Substitutions in a minibinder against a nucleotidyl transferase domain protein

The target was a polymerase nucleotidyl transferase domain-containing protein with this sequence: MLRVHKEIINEFRRLKDAKIVIFGSVARGNYGLDSDIDIAIISNNDVRERARKIADSIFAKYGKLVSLKFLNEEEFKKGKSPLVKEIRRGIIWKTR

The starting minibinder had this sequence: QYSARLLRQQIRVIFMLMKELKAKGKPVKSPATTEFLEIFSEEDAEEFDSMSDEEFLAEIAERAKPFKTLAELVKKMRKIIKELKAQ

In silico complex, binder last:
């Protein structure tokens, strides 16, 4: 995972009421220069607008597209779709 | 070639940067931003967020006609973002 990826993902730590999970190509270490950064936002609150504003700032600063997926805690723990299973295998970006 | 996500992101960021510059009392006016504002309003950016990707891409294809192609619109928006960041 590149340093710039970590900087971008850290911007989402401003969402104090959400768990941040990195998945997809960045989480697997299989990324190119044009790869989107796949981030799942896990929260029981409505964090969509706040998260989108963070993604806007990231695009302005880094020129990188972020692909956001929103799940509540139950969907994250118990969801059975291939996408949710991939997200559960991702990297939880919450520091202690 | 050009995804809905990229196009939505460019439009949102242009209006975000314009708001930031206006709040700082800095100029936003240029030939490129004037041309962009003839096509898009801030209200459009909010409406675009509520559209499906299919509806959005159809709407943008229609509005891109003055720029001849969608690719030229994307190129101009990239230039606008660069100019606004340099202020």

All structures and outcomes here are computed predictions, and none was measured in an experiment.

The first mutant combined R12Y and L17W in the binder's first helix, and the modelled interaction became far weaker. R12 had formed a salt bridge with the target's D56 and rested against its R52, while L17 had no steady contact. The mutant could not be placed reliably on the target. Tyrosine cannot supply arginine's charge, a plausible cause, although the bulky tryptophan may have contributed.

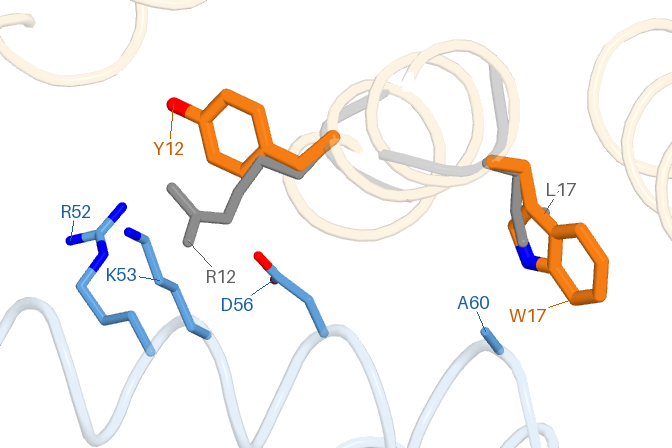
R12Y and L17W are overlaid on the earlier pose near target R52, K53, D56 and A60, with old side chains gray, new ones orange and target residues blue. These views use one predicted model apiece and draw its polar contacts as dashes; some don't hold up in repeat predictions, and the text doesn't count them.

Pairing Q10N with K85R weakened the modelled interaction. In the first helix, N10 lay against the target's F59 as glutamine had. In the fifth, R85 kept lysine's hydrogen bond to the backbone of target A60 and added packing against A60 and K61. The binder's R5 traded contact with target L65 for a backbone hydrogen bond to V66. These contacts offer no clear explanation for the loss.

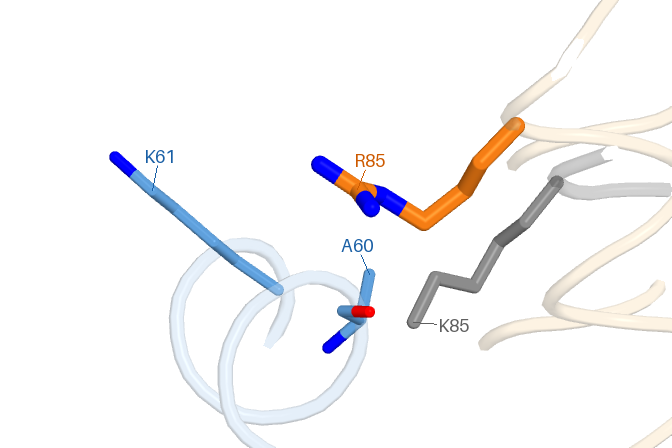
K85R is shown beside the target's A60 and K61.

Q10I with D49K also gave a weaker modelled interaction. Isoleucine still touched the target's F59, but position 49, in the binder's third helix, lost its salt bridge to target R52 and made no lasting contact. Putting a positive charge near that arginine probably hurt, though a cost from Q10I cannot be excluded.

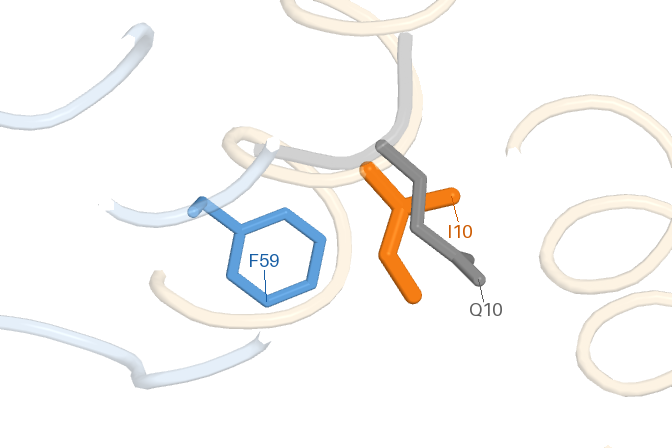
Q10I is shown with the target's F59.

With K85E alone, the modelled interaction was much weaker. The binder's lysine had donated a hydrogen bond to the backbone of target A60, and no dependable pose emerged without it. A glutamate side chain cannot donate to a backbone carbonyl, and its negative charge may also suit this spot poorly.

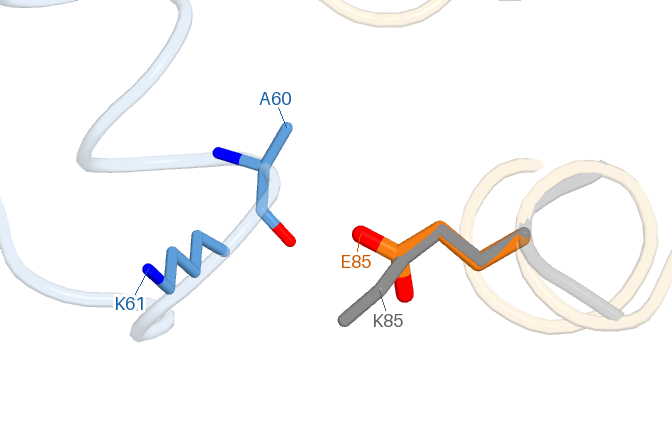
K85E is overlaid on the earlier pose near the target's A60 and K61.

Y2K, at the start of the first helix, strengthened the modelled interaction. Tyrosine had made no consistent contact, whereas lysine formed a hydrogen bond to the backbone of D34 in a target loop. A flexible, positive side chain likely suits this acidic stretch, which also holds D36. The binder's R5 no longer touched target L65 or sat near the similarly charged K69. This mutant became the running best.

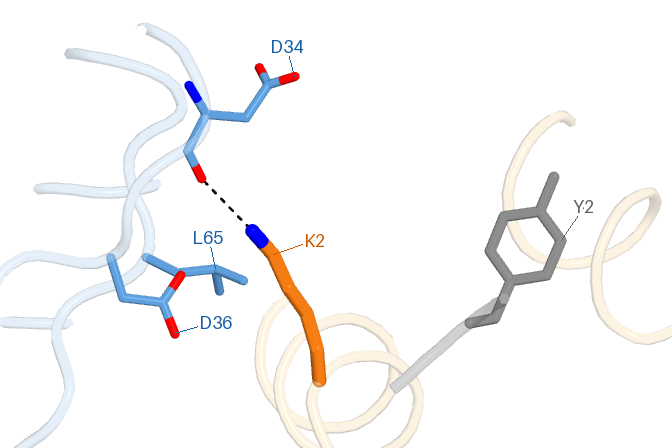
Y2K is shown near target D34, D36 and L65, with the old binder laid onto the new pose.

Adding R5K and L17Y made the modelled interaction far weaker. K5 kept arginine's salt bridge to target D36, touched L65 and formed a hydrogen bond with S67. Y17 reached the target's A60, where leucine had made no regular contact. Gaining contacts does not explain such a drop. A large ring at 17 may be awkward, as L17W also hinted, but neither was tested alone.

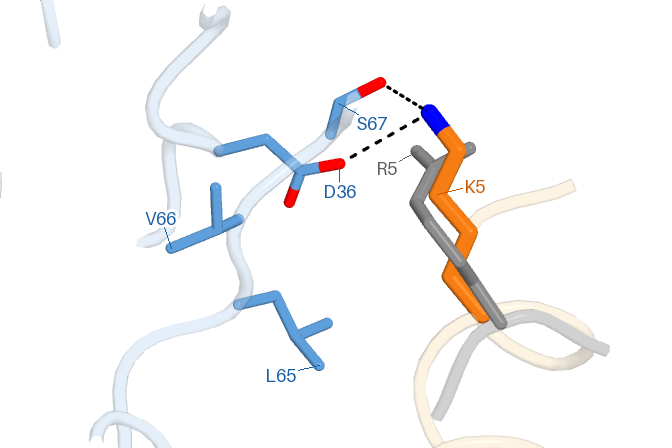
R5K is shown among the target's D36, L65, V66 and S67.

S50D, in the third helix, left the modelled interaction about the same. Neither serine nor aspartate engaged the target steadily. Elsewhere, the binder's R5 touched target S67, and its D49 sat near the target's E49, a pairing of like charges. The substitution was not kept.

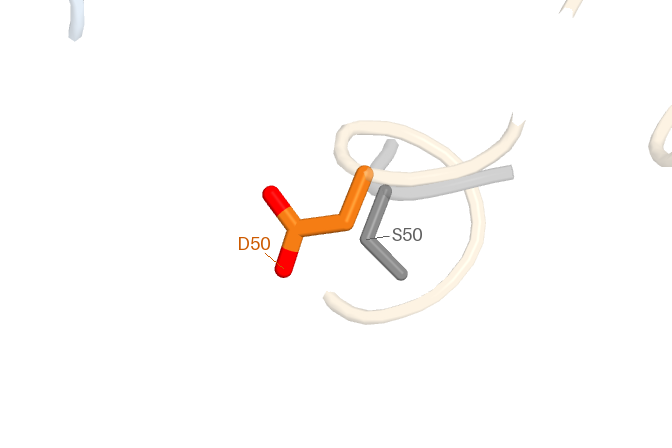
S50D is shown with no target residue close enough to draw.

The modelled interaction grew stronger with R5L. Arginine's salt bridge to target D36 disappeared, and leucine settled against L65 and S67 instead. An exposed salt bridge often yields little because both charges are already well solvated, so covering the greasy L65 was probably worth more. The running best now carried Y2K and R5L.

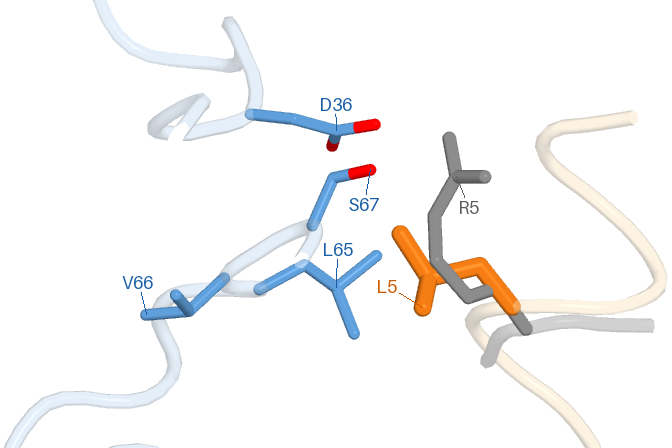
R5L is shown among the target's D36, L65, V66 and S67.

Together, D49S and S50D strengthened the modelled interaction. In the running best, the binder's D49 had been close to the target's negatively charged E49, and S50 had no stable partner. Now S49 rested against target R52 while D50 formed a salt bridge with it. Moving the acid along by one residue seems to have relieved repulsion and engaged the arginine. S50D alone had been neutral in an earlier background, so the credit belongs to the pair, and both joined the running best.

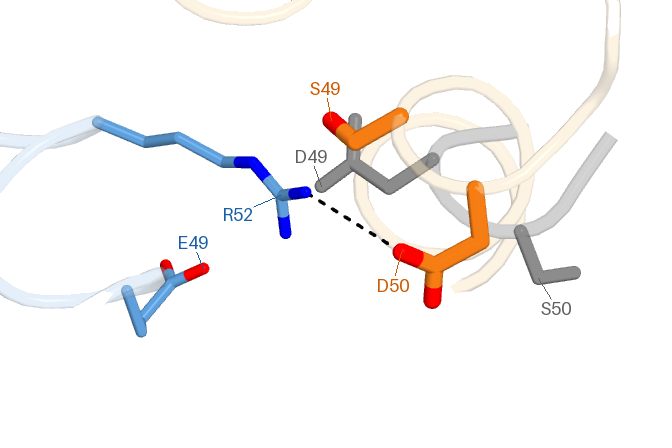
D49S and S50D are shown with the target's E49 and R52.

R12K left the modelled interaction far weaker. In the running best, R12 formed salt bridges with the target's E49 and D56 and lay against R52 and D56. With lysine, the prediction found no reliable pose. Since the charge was preserved, arginine's reach and broad, flat guanidinium group were probably what allowed it to span the acids.

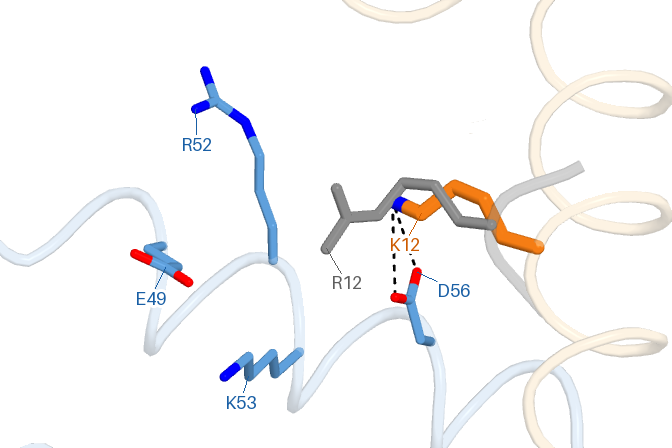
R12K is shown with the target's E49, R52, K53 and D56.

E59V, in the binder's fourth helix, made no real difference to the modelled interaction. Neither side chain had a steady contact with the target, which likely explains the tolerance, although binder V13 picked up a contact with target A60. The running best stayed as it was.

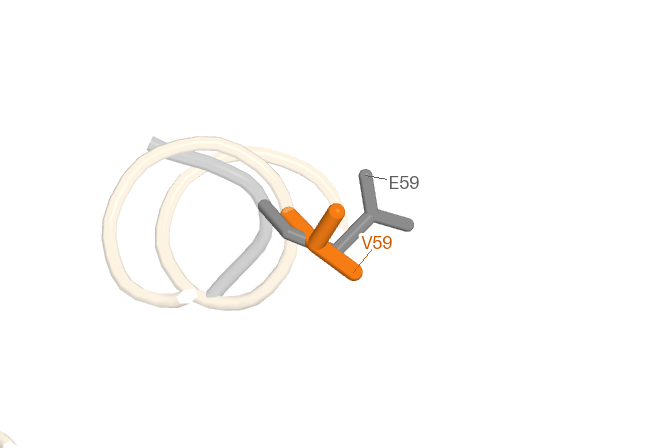
E59V is shown with no target residue in drawing range.

After K79E in the fifth helix, the modelled interaction was essentially unchanged. The position stayed clear of the target with either charge, and the only addition was binder L5 touching target D36. The same reversal had been costly at K85, which suggests that location mattered more than overall charge. K79E was not carried forward.

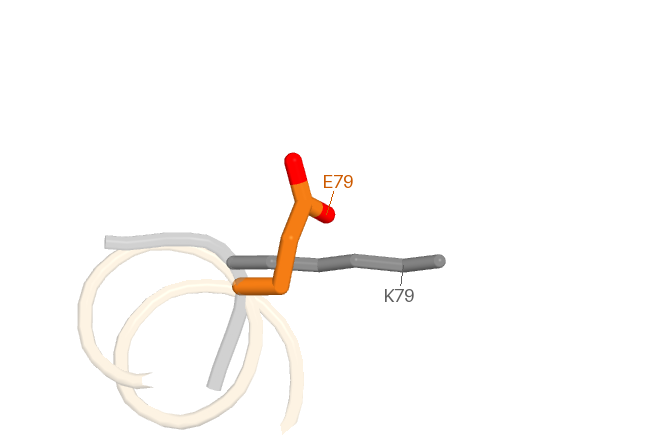
K79E is shown without target residues, as none lies close enough.

Combining L5V and S49I weakened the modelled interaction. The shorter valine kept leucine's contact with target L65 but lost S67. Isoleucine only grazed the target's E49 and R52, where serine had rested against R52, and binder D50 lost its salt bridge. Binder V13 gained contact with target A60. Either less coverage at 5 or a branched, nonpolar group among charges at 49 could be responsible.

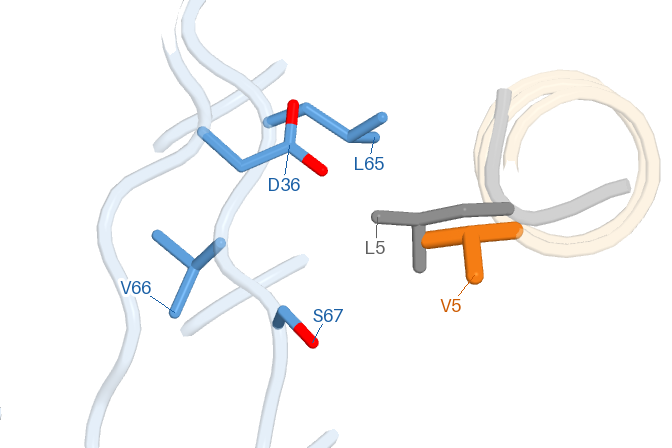
L5V is shown among the target's D36, L65, V66 and S67.

The modelled interaction held level with D50E. Glutamate formed a salt bridge with the target's R52 just as aspartate had, so the negative charge apparently mattered more than side-chain length. The running best retained D50.

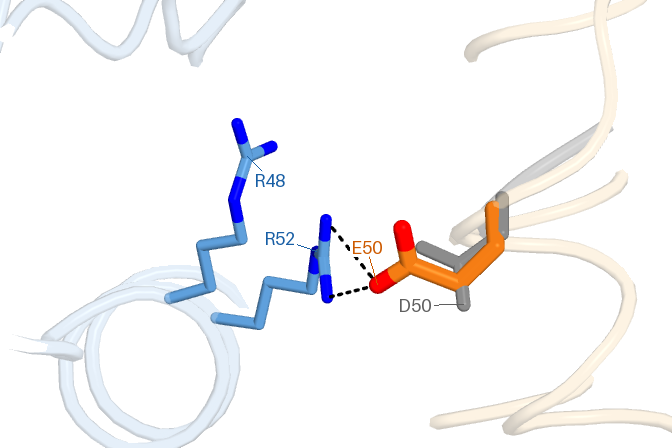
D50E is shown near the target's R48 and R52.

L6I with R12K produced a much weaker modelled interaction. L6 had nestled against the target's F59 and L65, and R12 had linked its E49 and D56, but the mutant had no trustworthy pose. R12K had done this by itself, so the result says little about isoleucine at 6.

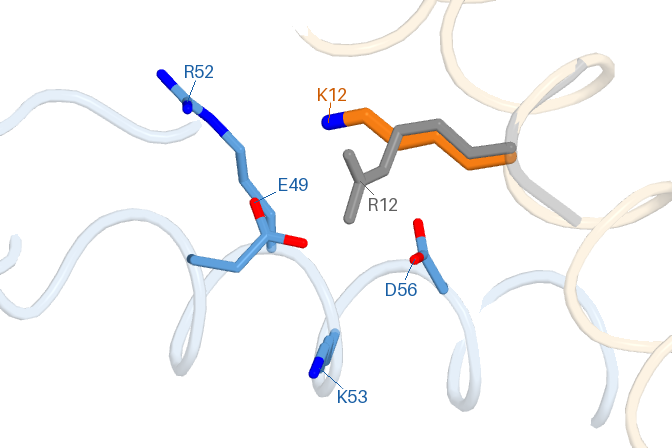
R12K is overlaid on the earlier pose near target E49, R52, K53 and D56.

Under S49E, the modelled interaction weakened. The new glutamate kept serine's contact with target R52 and added a salt bridge, but binder D50 lost its own bridge to that arginine. R12 also let go of the target's E49, and binder M16 left target S57, while V13 gained A60. An acid at 49 appeared to compete with D50 and unsettle the neighbouring contacts.

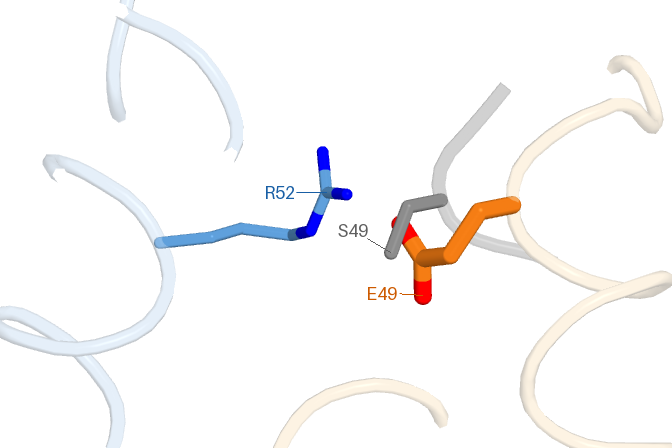
S49E is shown with the target's R52.

L5N and R12H together made the modelled interaction far weaker, and no convincing pose remained. Polar asparagine replaced the leucine that had covered target L65 and S67. Histidine, shorter and usually uncharged, replaced the arginine paired with target E49 and D56. Losing R12 was probably sufficient, given R12K, so the effect of L5N is unresolved.

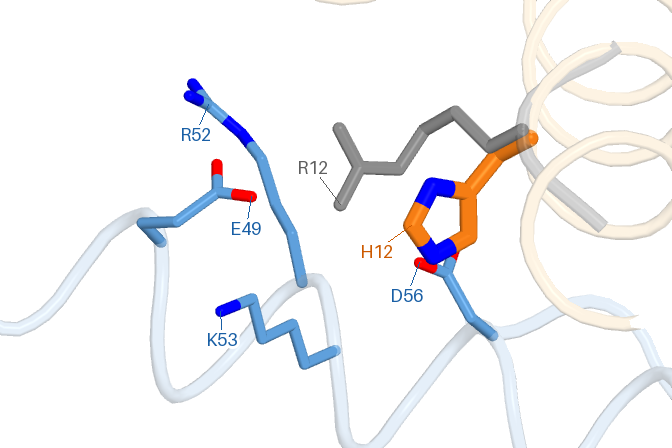
R12H is overlaid on the earlier pose near target E49, R52, K53 and D56.

The best design overall carried Y2K, R5L, D49S and S50D, and its modelled interaction was far stronger than the starting design's, with a confidently predicted interface. Its sequence was: QKSALLLRQQIRVIFMLMKELKAKGKPVKSPATTEFLEIFSEEDAEEFSDMSDEEFLAEIAERAKPFKTLAELVKKMRKIIKELKAQ

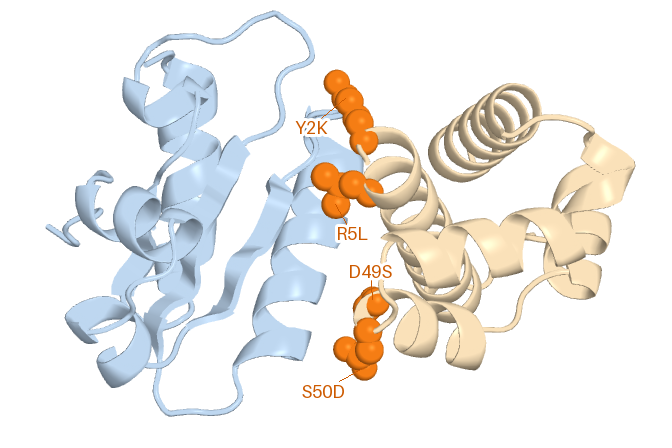
The final complex is shown with the target in pale blue, the binder in pale orange and the side chains that differ from the start as orange spheres.

For this target, the predictions favor a binder whose first helix carries most of the interface, with arginine at 12 to meet the target's E49 and D56. They favor lysine at 2 for the backbone of target D34, and leucine at 5 for L65 and S67. In the final model, the binder's L6, Q9, Q10 and V13 covered target F59, while Q9 and M16 also met D56, although none of these was varied alone.

Beyond that helix, the predictions favor a small, neutral serine at binder position 49 beside either acid at 50, facing target R52. They also favor a hydrogen-bond donor such as lysine at 85 for the backbone of target A60. They argue against replacing R12, even with lysine, and against glutamate at 49 or 85. With less certainty, they discourage large aromatic rings at 17 and a shorter side chain at 5.